# Substitutions in a nanobody against nucleoid-associated protein IPN74_14000

The target was the bacterial nucleoid-associated protein IPN74_14000.

Target sequence: MFGNLFGDMEEMQRRLQEKLALIEAEAEAGEGAVKVTANGNREVVNIRINPDLLKNGDPEELEDLLVVAINRALADASEKGGAESQKMMKDLLPPGMDDLLG

Starting nanobody, numbered sequentially along the chain: EVQLVESGGGLVQPGGSLRLSCAASGFGVGNYAMSWVRQAPGKGLEWIGRILSSGTIKYNPSLKSLVTISRDNSKNTLYLQMNSLRAEDTATYYCAKDYEIDLGGYKHYIPYYWGQGTTVTVSS

Co-folded model of the target and the binder:
Amino acid sequence: MFGNLFGDMEEMQRRLQEKLALIEAEAEAGEGAVKVTANGNREVVNIRINPDLLKNGDPEELEDLLVVAINRALADASEKGGAESQKMMKDLLPPGMDDLLG
Amino acid sequence: EVQLVESGGGLVQPGGSLRLSCAASGFGVGNYAMSWVRQAPGKGLEWIGRILSSGTIKYNPSLKSLVTISRDNSKNTLYLQMNSLRAEDTATYYCAKDYEIDLGGYKHYIPYYWGQGTTVTVSS
């Protein structure tokens, strides 16, 4: 009965996930030597490395900076995505159903 | 094929107790999150609580002291025990099968398949 409010649940989920992919966060490590962008759908979408680090850097230093920046970018994007997913669900549900999000 | 049938509603005096049942067919109640929701006459929907497949139960904080959700997997039935009923608890009570949505690693639950409801009237 109320299930028809949402139509095809799989298609709805796909559309919401696409919206989350538009939410991005950027994090850096090594004073900007490495910058990573992740989205709210738990994907890394861009990595930028200072060319000087590629020429003159220690590979272990690059790897360490990438781990830091990737994990930070994913965590930040997840926080933004979590807030947005809550908002999207609230807007989707009838009034008085907000507690379903809790 | 999927069917939810609520029962146990009726007339009860203020201060009374009532247990509602939700008999399910076409799926196992222990395999899905299940919700109770109510709608008072002329009012919007109010979520009462949810039991997860794990057995974890979450209640609407405003109703937590008044209700208890339980499940009997062998009878494929969900229950709502209500105590100390008041006139404002007059409503149609629905059980629902919840759909689990994973959005960016966050789980959300939507009551998407509903029963016809059972009516509880609290009146002296």

All structures and binding effects described here were predicted by computation, and none was measured.

## Step 1: L103Y

L103, in the binder's CDR3, lay against L16, L20, S85 and M89 on the target's helices. For L103Y, predicted affinity was sharply down from the starting design, which remained the reference. The variant could not be placed reliably, so I can only suspect that the site had no room for a rigid ring.

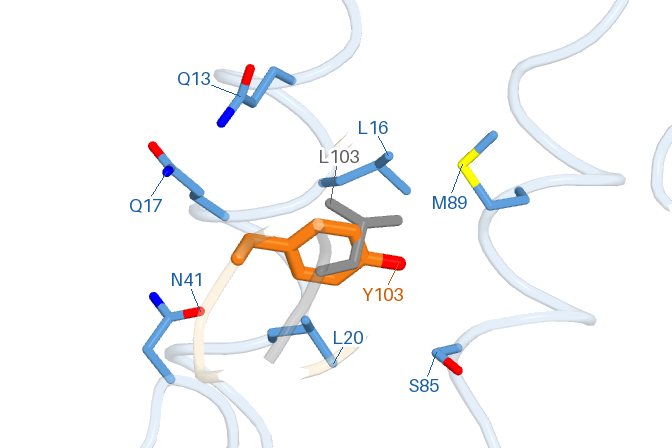
L103Y near target L16, L20, S85 and M89, with the old side chain gray, the new one orange and target residues blue. In every panel, a dashed line is a polar contact in that particular model; the description keeps to bonds found in a majority of the models.

## Step 2: G104Y

Binder G104 only grazed target L20, G40, N41, R42 and S78. Under G104Y, the interface was predicted to become weaker, and glycine stayed. The tyrosine reached target Q17, N41 and R42, but binder I101 left target Q13, and binder D102 lost its backbone hydrogen bond to target Q17. Accommodating the ring probably displaced the neighbouring part of CDR3.

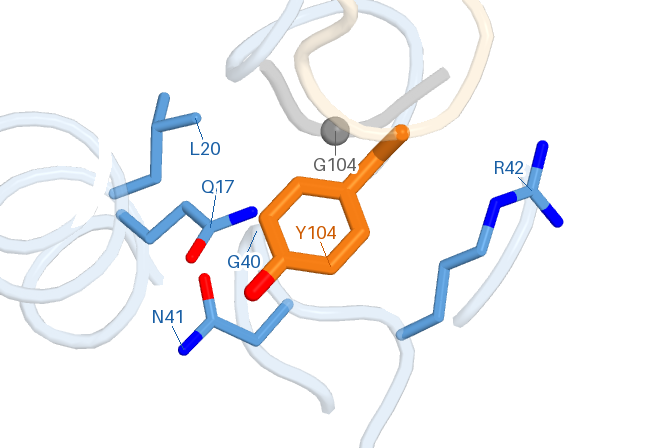
G104Y with target Q17, L20, G40, N41 and R42.

## Step 3: I101N

Binder I101 rested on target Q13. The modelled interaction between the target and the I101N variant suffered badly, so the reference stood. No dependable binding geometry emerged, though a plausible reading is that this position needed a hydrophobic surface that a small amide could not supply.

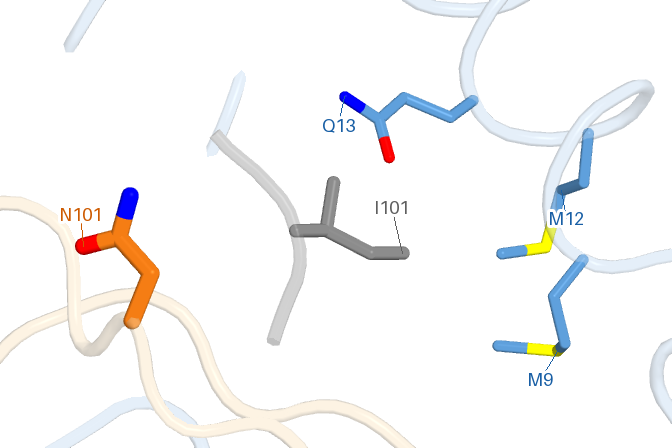
I101N overlaid on the reference pose, beside target M9, M12 and Q13.

## Step 4: L103H

This substitution put histidine in place of the binder leucine lying among target L16, L20, S85 and M89. The prediction made L103H likely a far poorer binder than the reference, and it was dropped. As with tyrosine, its placement was uncertain. A polar ring seemed ill suited to this largely aliphatic patch.

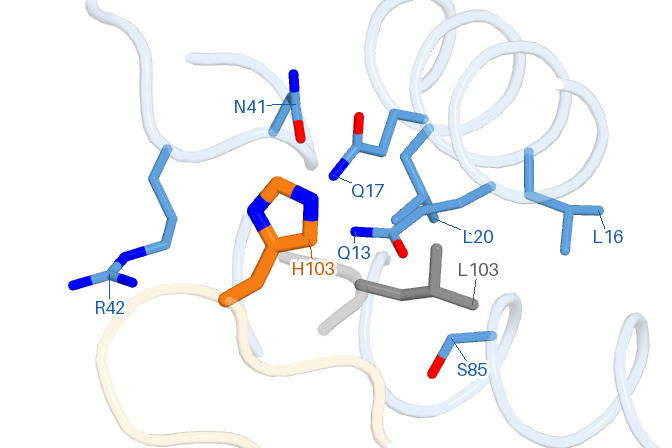
L103H overlaid on the reference pose, near target L16, Q17, L20 and S85.

## Step 5: G105E

Binder G105 made only glancing contact with target R42. The G105E variant showed reduced predicted binding and was set aside. The glutamate did form a salt bridge with target R42 and a hydrogen bond to S78, but binder L103 came off target S85, and binder V37 and P111 came off target M97. The new polar bonds may not have repaid the shift in how the binder sat.

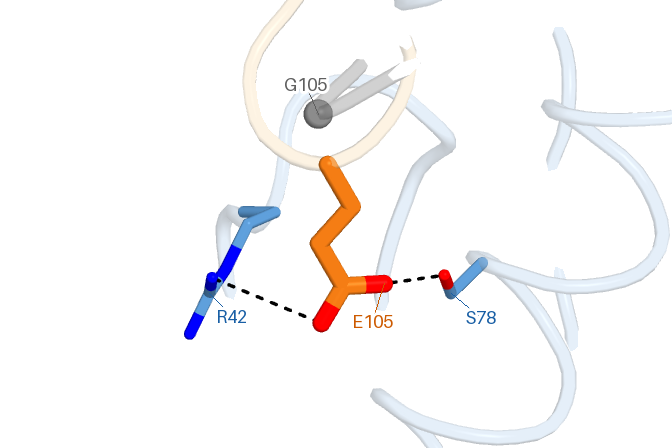
G105E with target R42 and S78.

## Step 6: Y106T

Binder Y106 lay over target G82 and hydrogen-bonded to the backbone of target S78. With Y106T, the computed affinity stayed about where it was, and the reference kept its tyrosine. Threonine gave up those contacts and merely brushed target S85, which suggests that the ring had contributed little net binding.

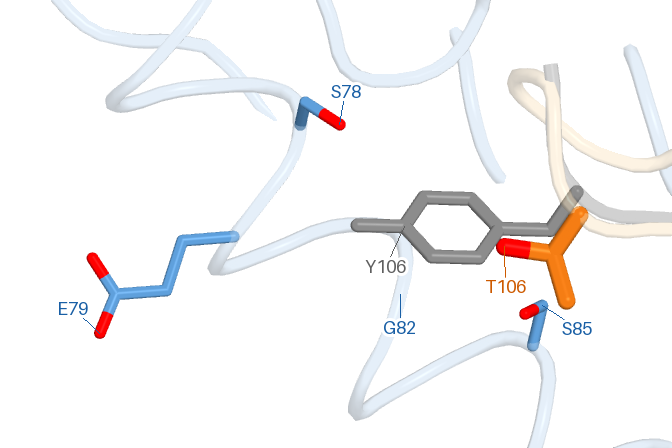
Y106T with target S78, E79, G82 and S85.

## Step 7: I101R

Here arginine replaced the binder isoleucine that leaned on target Q13. Predicted affinity for I101R came out far down, leaving the reference unchanged. There was no trustworthy pose to inspect. Taken with asparagine, however, the result pointed to a position that disfavored polar side chains, whether short and neutral or long and charged.

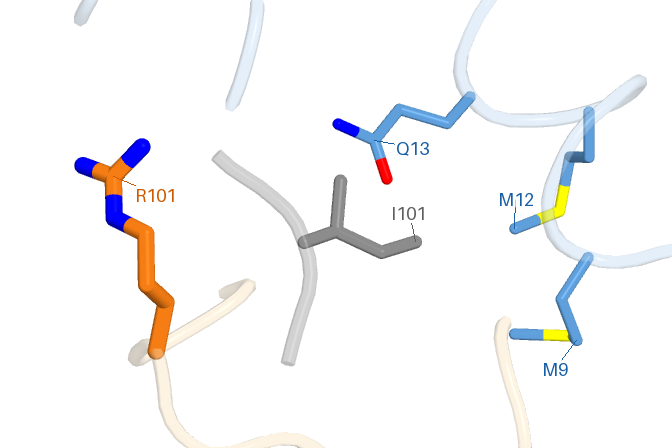
I101R overlaid on the reference pose, beside target M9, M12 and Q13.

## Step 8: I110S

I110, further along the binder's CDR3, sat in a hydrophobic cluster of target F6, M9, M89 and L93. Under I110S, the modelled interface became much weaker, and the substitution was discarded. Serine scarcely reached target F6, and binder H108 also lost touch with target Q86. A small hydroxyl side chain presumably left the greasy hollow unfilled.

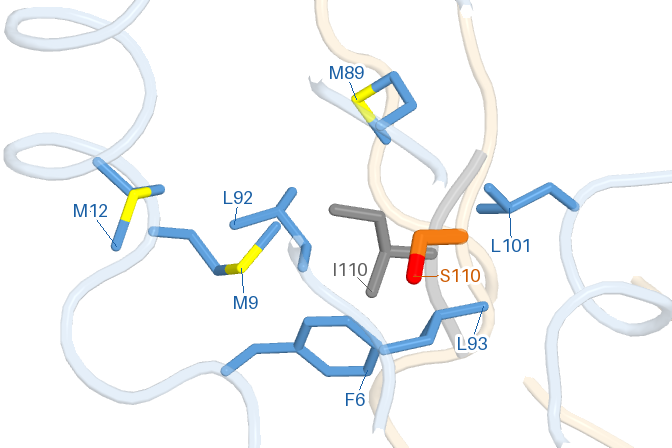
I110S among target F6, M9, M89, L92 and L93.

## Step 9: I110T

Threonine came next at binder I110, which faced target F6, M9, M89 and L93. The predicted interaction with the I110T variant suffered, so isoleucine remained. Of that cluster, threonine held only F6, although binder I101 gained contact with target M9. The penalty was milder than with serine, perhaps because the extra methyl group preserved some nonpolar packing.

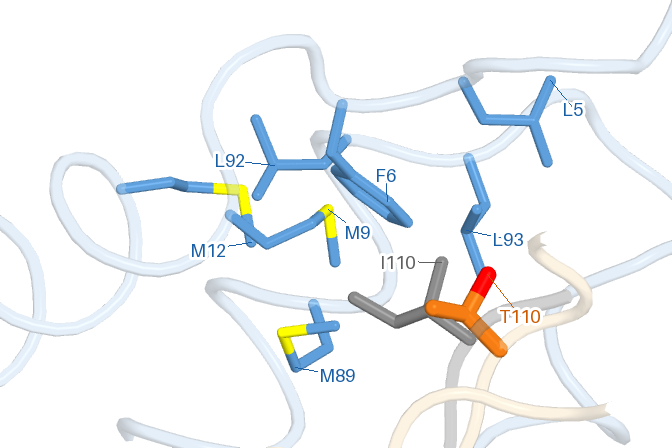
I110T among target L5, F6, M9, M89 and L93.

## Step 10: H108Y

Binder H108 hydrogen-bonded to target S85 and lay along S85, Q86 and M89. By prediction, H108Y was likely a better binder than the reference, and it became the new reference. Tyrosine preserved those contacts, added a hydrogen bond to the backbone of target Q86 and reached target L101. The longer ring apparently covered more of the helical surface while still meeting its polar groups.

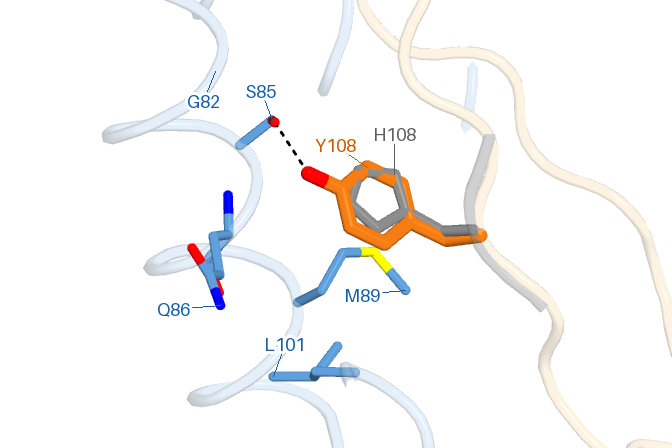
H108Y with target G82, S85, Q86, M89 and L101.

## Step 11: I101F

On the H108Y background, phenylalanine replaced binder I101, whose packing partner was target Q13. The I101F variant showed improved predicted binding and was carried forward. The ring kept target Q13 and spread onto M9, M12, L16 and M89. I infer a roomy hydrophobic site that isoleucine had underfilled, which would also account for the results with asparagine and arginine.

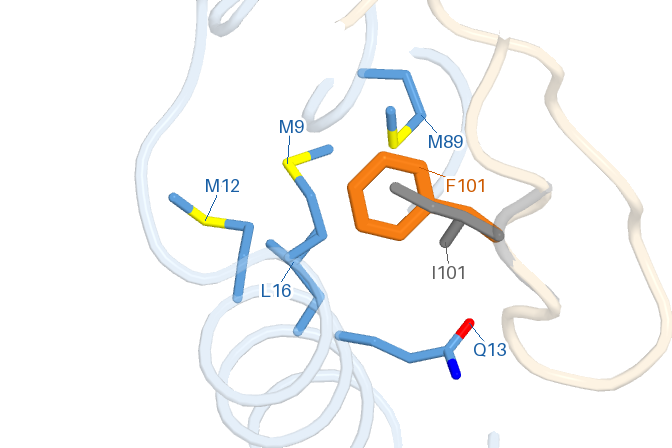
I101F with target M9, M12, Q13, L16 and M89.

## Step 12: R50Q

R50, in the binder's CDR2, had initially hydrogen-bonded to the backbone of target L100, but in this reference it only skimmed that residue. With R50Q, the expected affinity held roughly level, and arginine was retained. Glutamine found no consistent partner. Binder K58 lost its hydrogen bond to the backbone of target G102, while binder W47 gained a backbone hydrogen bond with target G96, changes that may have offset each other.

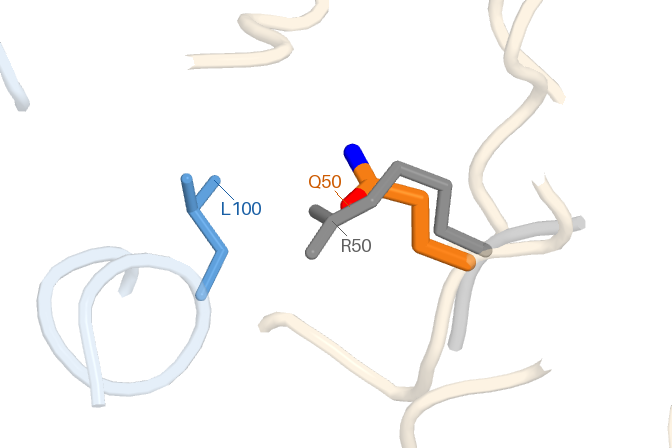
R50Q beside target L100.

## Step 13: Y108N

Binder Y108 covered target S85, Q86 and M89, with hydrogen bonds to S85 and the Q86 backbone. For Y108N, predicted affinity was steeply down, and tyrosine stayed. Asparagine still bonded to target S85 and touched M89, but no longer engaged Q86 or packed against S85. Since histidine, tyrosine and asparagine all made the S85 bond, ring surface and reach probably set them apart.

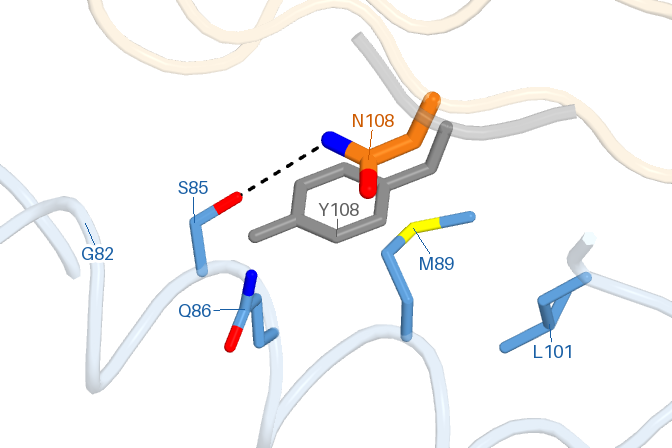
Y108N with target G82, S85, Q86, M89 and L101.

## Step 14: L103I

In this reference, binder L103 contacted target L16, S85 and M89. Under L103I, the interface was computed to weaken, so leucine was kept. Isoleucine held target L16 and S85 and picked up Q13 and L20, but lost M89. Alongside the tyrosine and histidine results, this suggested a site selective for shape, where even moving a methyl branch had a cost.

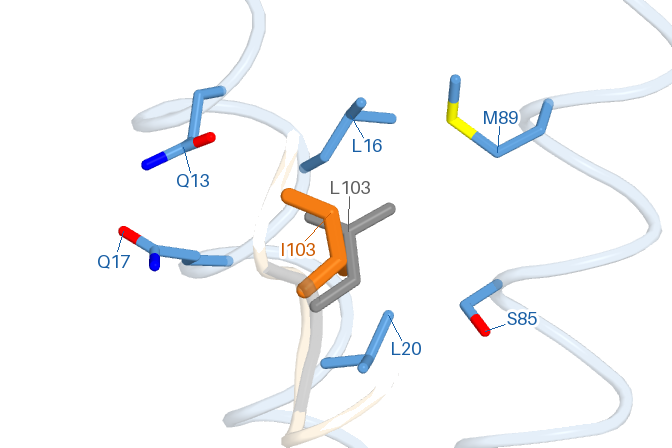
L103I with target Q13, L16, L20, S85 and M89.

## Step 15: G105Q

Glutamine replaced binder G105, which lay just within reach of target R42. The modelled interaction with the G105Q variant suffered, and the reference stood. Glutamine touched target R42 and hydrogen-bonded to S78, but binder L103 again left target S85, and binder W47 and N60 lost their packing against target D99. Because glutamate had fared similarly, the likelier culprit was added bulk or lost glycine flexibility rather than charge.

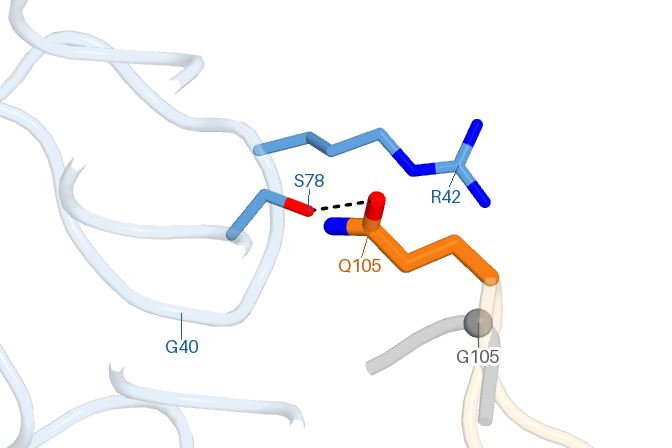
G105Q with target G40, R42 and S78.

## Step 16: I110L

Binder I110 now nestled against target F6, M89 and L93. I110L was predicted to be a better binder than the reference and was adopted. Leucine kept target F6 and L93 but not M89, so its own contacts did not explain the gain. Elsewhere, binder Y99, Y112 and W114 picked up target Q13, N4 and M1, respectively, while binder N60 released target D99 and W114 left target M97. Leucine may have kept the hollow hydrophobic while letting the binder settle toward the target's N-terminus.

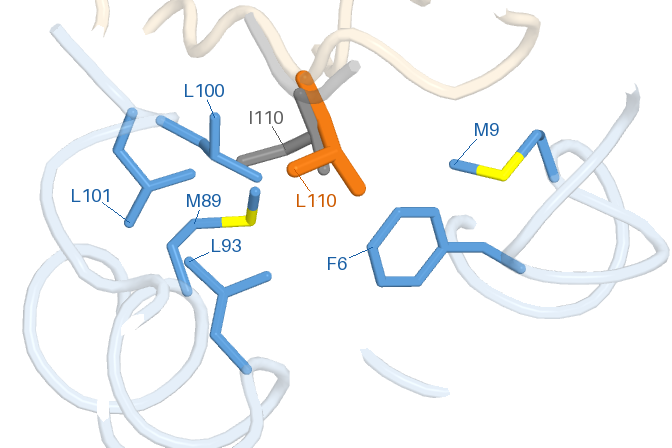
I110L among target F6, M9, M89, L93 and L100.

## The final design and what the target favored

The best design carried H108Y, I101F and I110L. It was predicted to bind far better than the starting nanobody, with a confidently modelled interface.

Final sequence: EVQLVESGGGLVQPGGSLRLSCAASGFGVGNYAMSWVRQAPGKGLEWIGRILSSGTIKYNPSLKSLVTISRDNSKNTLYLQMNSLRAEDTATYYCAKDYEFDLGGYKYYLPYYWGQGTTVTVSS

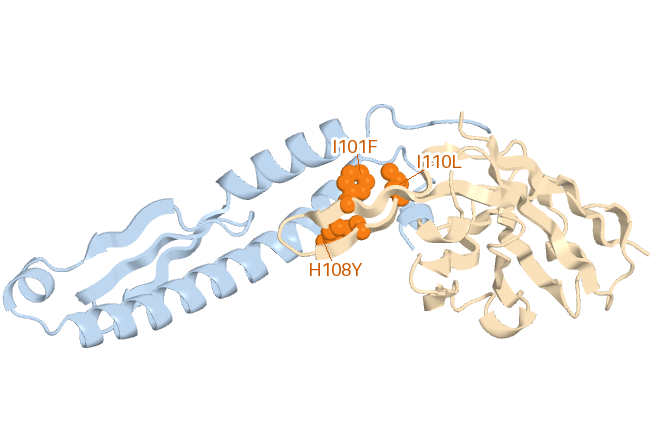
The final complex, with the target pale blue, the binder pale orange and binder F101, Y108 and L110 as orange spheres.

The predictions favored a CDR3 that laid well-fitted hydrophobic side chains on the target's methionine- and leucine-rich helices. That meant phenylalanine at binder position 101 against target M9, M12, L16 and M89, and leucine at 103 against target L16, S85 and M89. Binder position 108 did best with tyrosine, which both packed and hydrogen-bonded along target S85 and Q86, and 110 with leucine beside target F6 and L93. Around this core, binder framework residues V37, L45, W47 and W114 met the target's terminal segments, though their importance went untested.

In the binder, the predictions argued against polar side chains at 101 and 110, polar rings or isoleucine at 103, and a short amide at 108. Positions 50 and 106 tolerated the substitutions tried, without predicted benefit. Glycine remained the favored residue at 104 and 105, where larger side chains made new contacts but appeared to unseat their neighbours.